# Substitutions in a minibinder against RsmD

The target was the 16S rRNA (guanine(966)-N(2))-methyltransferase RsmD from Eubacteriales.

Target sequence: MRVIGGRAKRLQLKTLEGMDTRPTTDRIKETLFNMIDPWIADCDFLDLFAGSGGIGIEAASRGAKEVVFVEKNPAAMMIIRENLKHTSLEDAAVTMQSDVMTAIRSLDGRKQFDYIFMDPPYDHSLERQVLELLREHRILRDDGMVIVEASLDTSFTYLEECGFRLVKEKIYKTNKHMFIEYQQD

Starting binder: SPRRPSLFERQMAVADEVYEQFLDAFRRADPGEQRIIKLEAAERFRQRLAEEGLPEPTPRQLVAFGNMLER

Computed backbone of the complex, before any changes:
Amino acid sequence: MRVIGGRAKRLQLKTLEGMDTRPTTDRIKETLFNMIDPWIADCDFLDLFAGSGGIGIEAASRGAKEVVFVEKNPAAMMIIRENLKHTSLEDAAVTMQSDVMTAIRSLDGRKQFDYIFMDPPYDHSLERQVLELLREHRILRDDGMVIVEASLDTSFTYLEECGFRLVKEKIYKTNKHMFIEYQQD
Amino acid sequence: SPRRPSLFERQMAVADEVYEQFLDAFRRADPGEQRIIKLEAAERFRQRLAEEGLPEPTPRQLVAFGNMLER
Repeated sequence: MRVIGGRAKRLQLKTLEGMDTRPTTDRIKETLFNMIDPWIADCDFLDLFAGSGGIGIEAASRGAKEVVFVEKNPAAMMIIRENLKHTSLEDAAVTMQSDVMTAIRSLDGRKQFDYIFMDPPYDHSLERQVLELLREHRILRDDGMVIVEASLDTSFTYLEECGFRLVKEKIYKTNKHMFIEYQQD
Repeated sequence: SPRRPSLFERQMAVADEVYEQFLDAFRRADPGEQRIIKLEAAERFRQRLAEEGLPEPTPRQLVAFGNMLER
């Protein structure tokens, strides 16, 4: 995996050795950030289930003001920190070695984000749980966006019940990105 | 009833409009002219957002917009 754009473009990122790792491909990452650039510059960005940090590092490289990386796995967090050092992006980064639900509660009242990205493990229904927690703990700005990477068969029909609405869905060969905002009154 | 476009969709529409307006000129220009075209595109982008009642971009967002022409 490499950084696609910004000040660290073309630099290689280490990934966690593991057969069940689902890194966003370089092409999918490029497509995602091309859809939300130029708004990444000066934004506050939250990378939930950050893995090796590929998404959050791309945001930092493209000029995000601050990127918070949440990852509970110690080996993955070490890789995030190594990648941040290698790319010289530590100045924009905050790392939280924590379970995502605990991190969201901790951030409540302290920080708000323009973008919240999540790529939870497939088939564990974590997407709904996170969205419900974000409704209760308002760390997404009122005009902010949640971006969810999910398997093609993951359902989001519950969004309106949780006070969100689907803005855009981008379908790839094996997965999709869901662009989600607070429901307007 | 018709679905209202979100802030994101409205912002994207403006960005696409201005990008398309300047892309051909940028590609034909030499590097000195390209710098000028980036600044002109960024200013047009700021103006179009204001005309649509959308939030003012930061200076770094304006620079980032101009750099999109390099894609």

Every structure and outcome described here was a computed prediction, not an experimental measurement.

## Candidate 1: F45->A/Q61->H

In the starting binder, the initial reference, F45 on helix 2 lay against target P38 and W39, while Q61 on helix 3 touched W39 and hydrogen-bonded to the A41 backbone. In this binder, the substitutions sharply reduced predicted binding. No reliable pose emerged, perhaps because alanine left the target's rings uncovered, although either change could have been responsible.

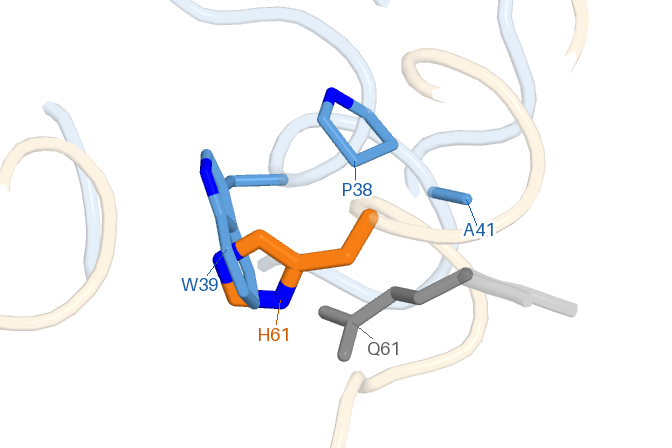
Q61->H overlaid on the reference pose, with the old side chain gray, the new one orange and target P38, W39 and A41 blue. In every panel, a dashed line is a polar contact in that particular model; the text follows the consensus of the predictions, so the two can differ.

## Candidate 2: F8->E/E9->L

On binder helix 1, F8 touched target I36 and M145, and E9 touched target V167. Bearing these substitutions, the binder was predicted to bind far less strongly. Its placement became uncertain, plausibly because a carboxylate was costly to bury among nonpolar side chains.

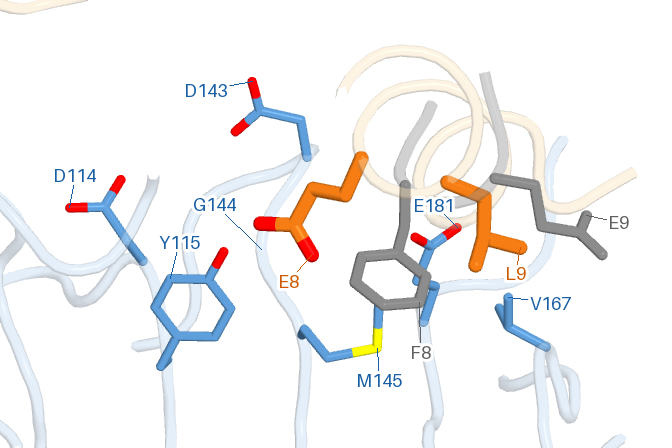
F8->E/E9->L overlaid on the reference pose near target M145 and V167.

## Candidate 3: Q61->S/R71->G

Binder Q61 held the target's A41 backbone, and the terminal R71 bonded to target N34 and D37. If both were replaced, binding would probably be severely compromised. The model found no convincing complex; presumably the short replacements could not reach those partners.

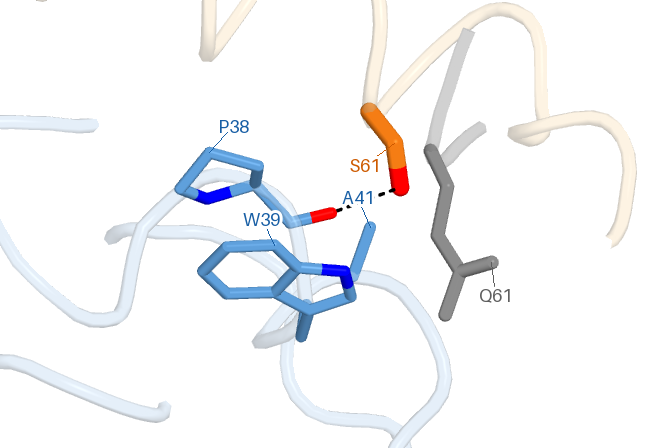
Q61->S beside target P38, W39 and A41.

## Candidate 4: R3->E/F8->Y

Binder R3 sat near the similarly charged target R165, and F8 against target I36 and M145. Engineered into the reference, the substitutions greatly loosened predicted binding. No dependable pose remained. The charge reversal looked favorable, so I suspected the burial of tyrosine's hydroxyl, though neither change was isolated.

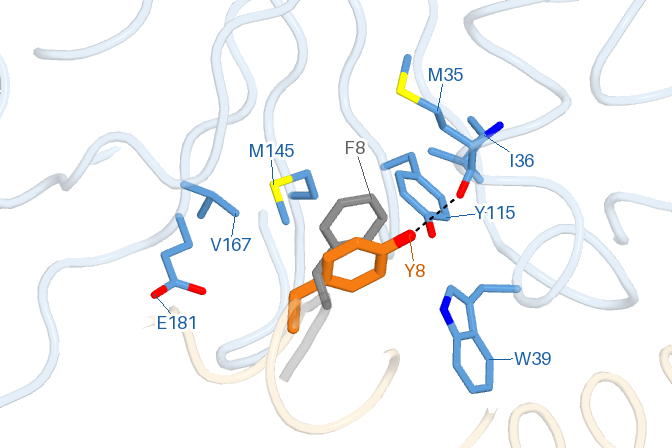
F8->Y beside target I36 and M145.

## Candidate 5: R3->K/R71->K

Binder R3 neighbored target R165, while R71 rested on target N34, hydrogen-bonded to it and formed a salt bridge with D37. In this binder, the lysines reduced predicted binding. K3 made no lasting contact. K71 kept the polar bonds but no longer lay against N34, suggesting that arginine's broad, flat end was useful.

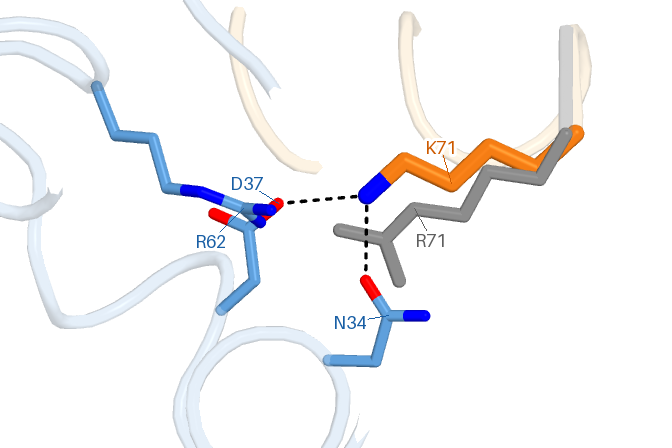
R71->K beside target N34, D37 and R62.

## Candidate 6: F8->W/R60->K

Binder F8 contacted target I36 and M145, and R60 on helix 3 formed a salt bridge with target D42. Bearing these substitutions, the binder was predicted to bind more strongly and became the reference. W8 spanned target M145, V167 and K168. K60 kept the bridge but lost arginine's bond to the target's G63 backbone, so the larger ring seemed the likelier contributor.

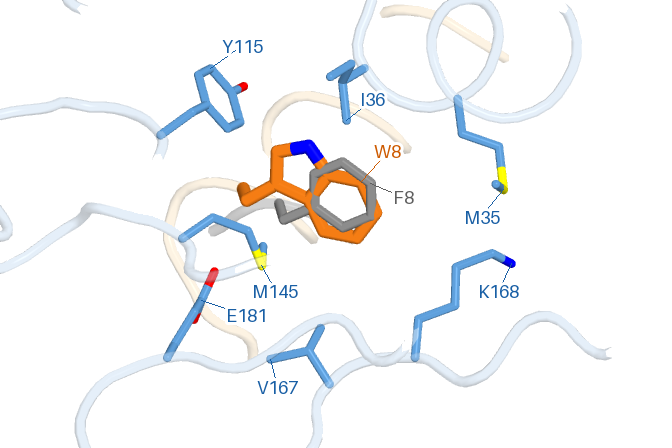
F8->W beside target M145, V167 and K168.

## Candidate 7: E9->D/R71->W

In the new reference, E9 touched target V167 and paired with R165, while binder R71 hydrogen-bonded to target N34. If these changes were made, binding would probably suffer badly. No pose was trustworthy. Aspartate may have been too short, and tryptophan poorly suited to arginine's polar contacts.

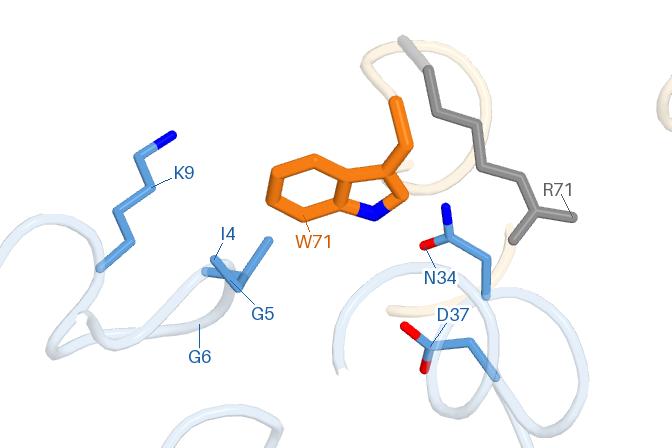
R71->W beside target N34 and D37.

## Candidate 8: Q11->V/F45->I

Binder Q11, on helix 1, and F45 both leaned on target W39, with F45 also covering P38. Introduced into the reference, the pair greatly loosened modelled binding. The binder found no settled position, possibly because beta-branched residues offer limited reach and suit helices poorly.

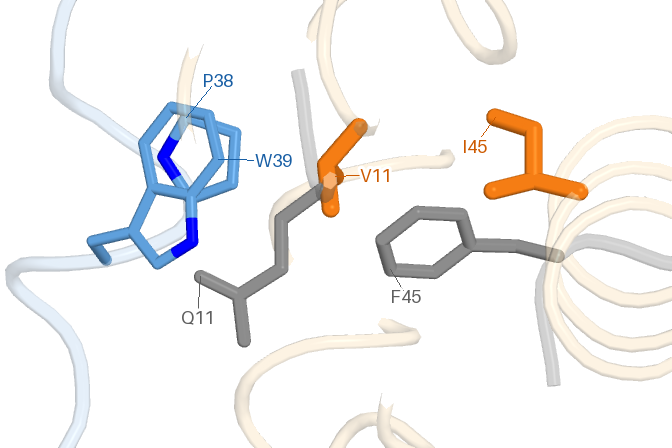
Q11->V/F45->I beside target P38 and W39.

## Candidate 9: L7->E/K60->A

Binder L7 rested against target D143, and K60 paired with target D42. Here the substitutions reduced predicted binding. E7 put negative charge beside D143, and A60 only grazed target A41 and D42. Repulsion and lost contact apparently outweighed a new hydrogen bond from W8 to target Y115.

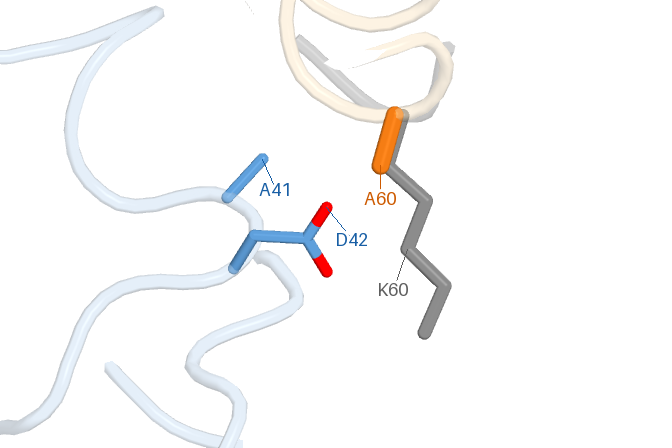
K60->A beside target A41 and D42.

## Candidate 10: F45->H/K60->Q/F65->H

Binder F45 and, on helix 3, F65 both covered target P38, while K60 engaged target D42. With these substitutions, the binder was expected to bind much less strongly. It could not be placed reliably, perhaps because the smaller, more polar histidines made a poor cover for proline.

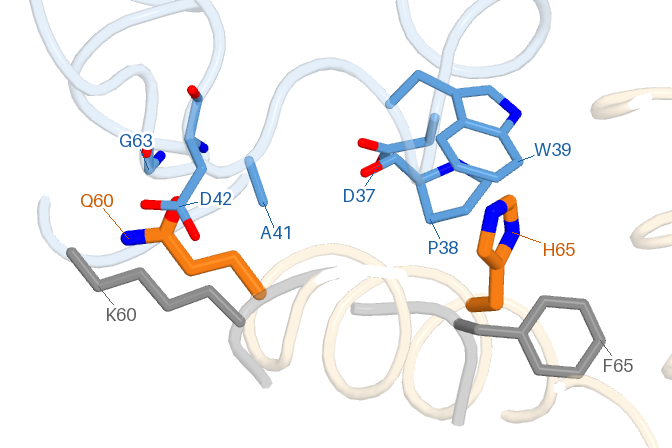
K60->Q/F65->H overlaid on the reference pose near target P38 and D42.

## Candidate 11: Q11->L/M12->R/K60->D

Binder Q11 touched target W39, M12 only brushed target M35, D37 and W39, and K60 bridged to target D42. If all three were changed, binding would probably be improved, so this became the reference. R12 hydrogen-bonded to the backbone of M35 and D37, while binder L11 and A15 lay against W39. These contacts plausibly paid for putting D60 against the equally negative D42.

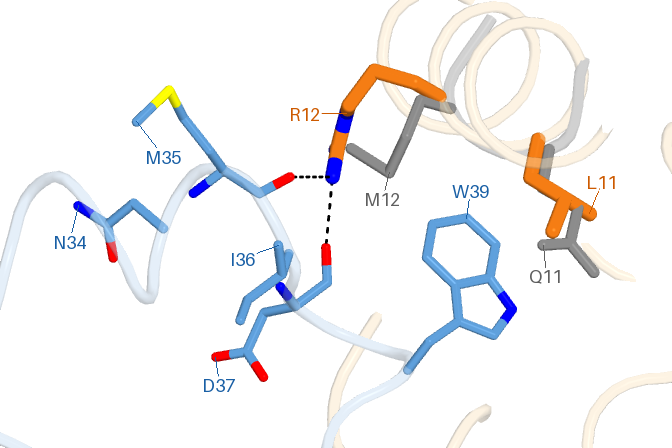
Q11->L/M12->R beside target M35, D37 and W39.

## Candidate 12: W8->E/L11->E/Y19->R

Binder W8 covered target M145, V167 and K168, L11 met target W39, and Y19 had no consistent partner. Engineered into the reference, these substitutions drastically loosened predicted binding. No credible pose survived, most likely because charges had replaced hydrophobic contacts along helix 1.

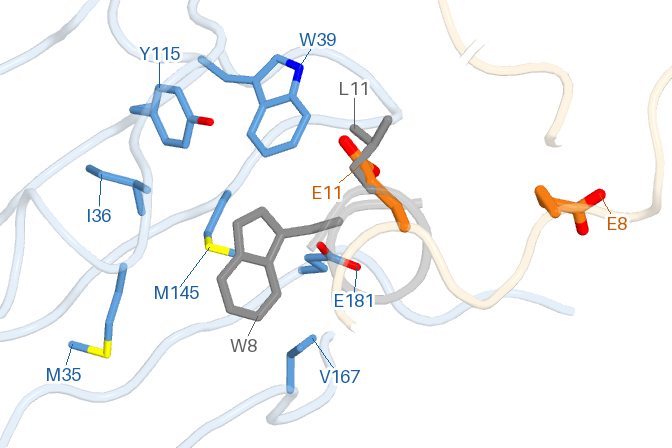
W8->E/L11->E overlaid on the reference pose near target W39, M145 and V167.

## Candidate 13: T58->R/Q61->R

The binder's loop residue T58 hydrogen-bonded to target D42, and Q61 to the target's A41 backbone. In this binder, the arginines sharply reduced predicted binding. The pose was unresolved. Despite the nearby acid, long side chains may not have fitted where compact hydrogen bonds had formed.

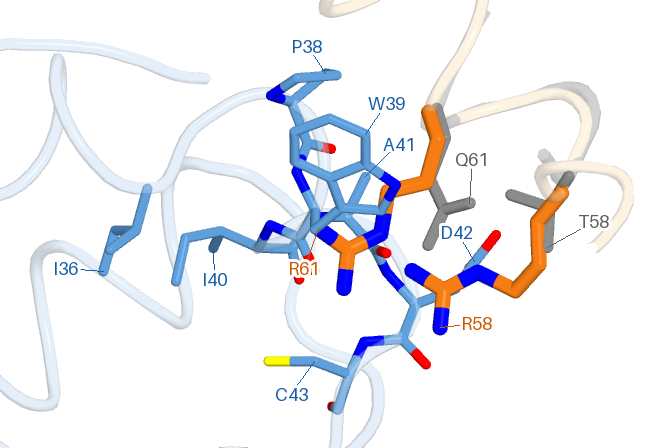
T58->R/Q61->R overlaid on the reference pose near target W39, A41 and D42.

## Candidate 14: P5->A/R12->K

Binder P5 skimmed target R165, and R12 bonded to the target backbone at M35 and D37. Bearing these substitutions, the binder was predicted to bind less strongly. A5 stayed peripheral, and K12 merely grazed M35. Binder A15 left target W39, although P57 reached it. Lysine apparently could not reproduce arginine's spread of hydrogen-bond donors.

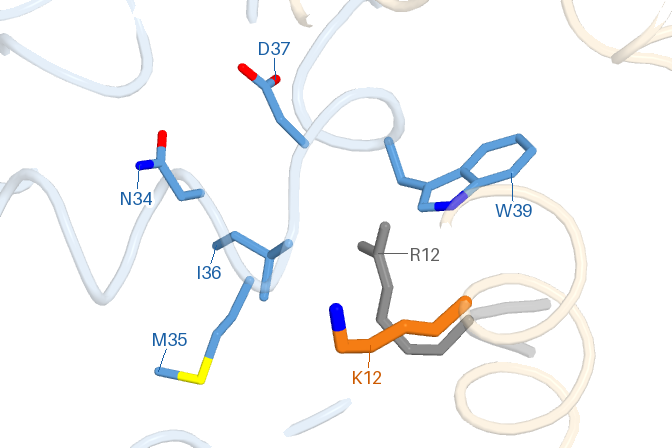
R12->K beside target M35 and D37.

## Candidate 15: E9->Y/L11->F

Binder E9 lay against target V167, and L11 against target W39. If both became aromatic, binding would probably be heavily compromised. Yet both contacts persisted, Y9 bonded to the V167 backbone, and binder W8 gained a bond to the target's M35 backbone. The contacts did not explain the loss.

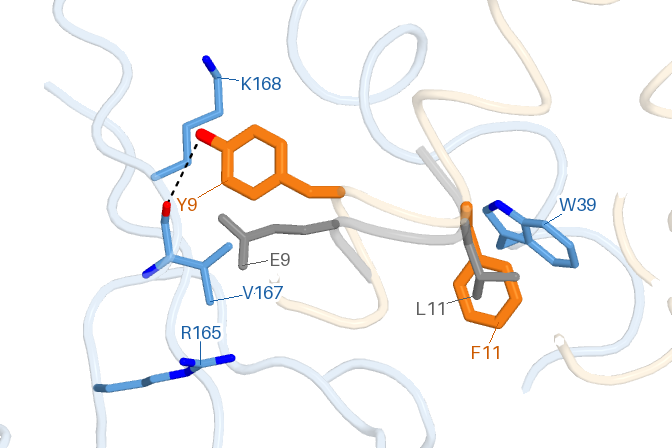
E9->Y/L11->F beside target W39 and V167.

## Candidate 16: F45->L/F65->H

Binder F45 covered target P38 and W39, and F65 shared P38. Built into the reference, the pair greatly loosened predicted binding. H65 still met P38, but L45 lost steady contact and R12 lost its bond to target D37. Binder A15 and L49 picked up P38 and W39 respectively, apparently without making up for the missing phenyl rings.

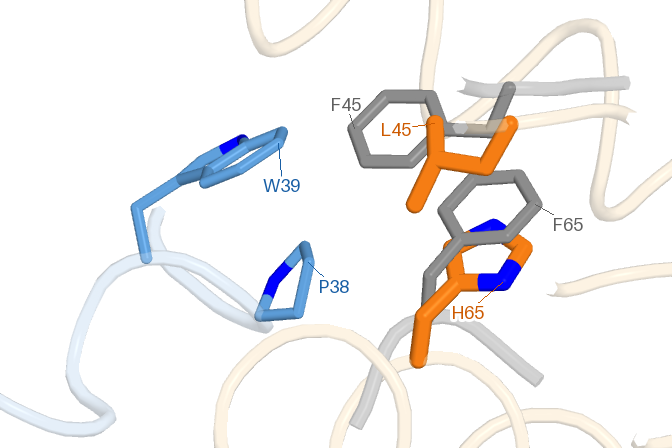
F45->L/F65->H beside target P38 and W39.

## Candidate 17: R4->K/S6->F/R12->Q

The binder's R4 backbone hydrogen-bonded to target R165, S6 to target E181, and R12 to target M35 and D37. Here the substitutions steeply reduced predicted binding. K4 disengaged, and F6 lay across target R165, V167 and E181 without serine's bond. Q12 kept M35 but exchanged D37 for target W39, which binder A15 no longer touched. The original polar network probably mattered more than the added bulk.

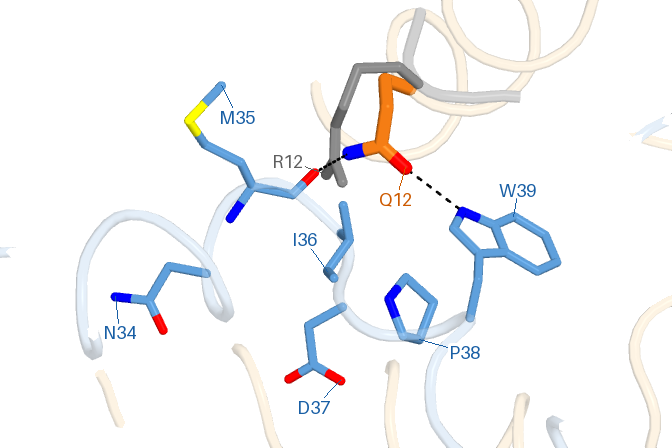
R12->Q beside target M35, D37 and W39.

## Candidate 18: E9->N/D60->N

Binder E9 touched target V167, and D60 pressed against the acidic target D42. Bearing both asparagines, the binder was predicted to bind more strongly and became the reference. N9 scarcely reached V167, whereas N60 hydrogen-bonded to D42. Trading repulsion for a bond was the likeliest explanation, though it was not tested alone.

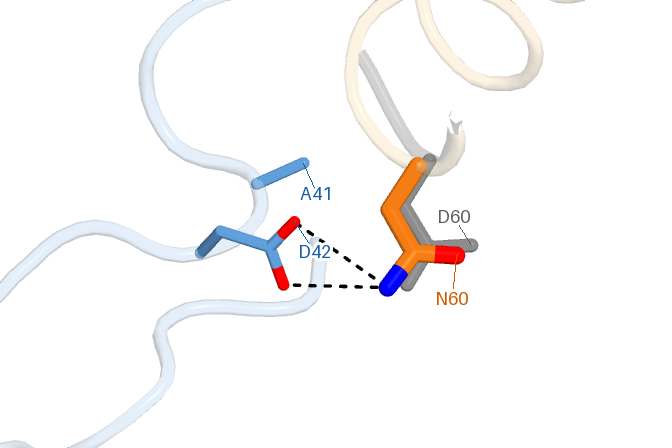
D60->N beside target A41 and D42.

## The final design and what the target favored

Candidate 18 was the best overall, carrying F8->W/E9->N/Q11->L/M12->R/R60->N, and its predicted binding far exceeded that of the start.

Final binder: SPRRPSLWNRLRAVADEVYEQFLDAFRRADPGEQRIIKLEAAERFRQRLAEEGLPEPTPNQLVAFGNMLER

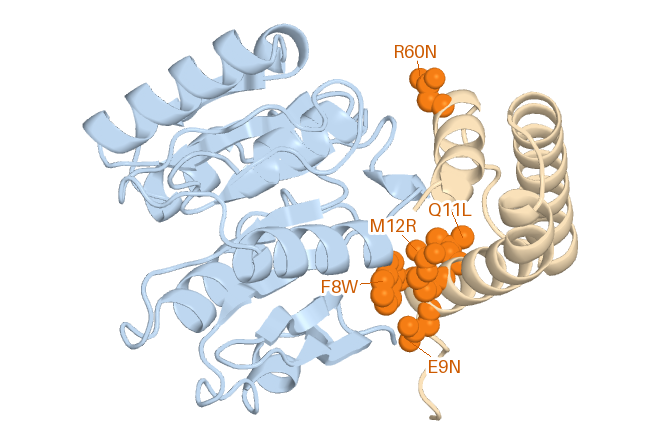
The final complex, with the target pale blue, the binder pale orange and side chains differing from the start as orange spheres.

The predictions favored a hydrophobic cover over target P38 and W39, with phenylalanine at binder positions 45 and 65 and leucine at 11, alongside tryptophan at 8 against target I36, M145, V167 and K168. Around that core they favored well-placed hydrogen bonds: binder R12 and Q61 to the target backbone, T58 and N60 to target D42, S6 to target E181, and R71 to target N34. A salt bridge at position 60 was dispensable.

They disfavored binders with acids at 7, 8 or 11, smaller residues at 45, histidine at 65, paired aromatics at 9 and 11, paired arginines at 58 and 61, or replacements for R12 or R71. Because substitutions always came in groups, each single-position preference remained an inference.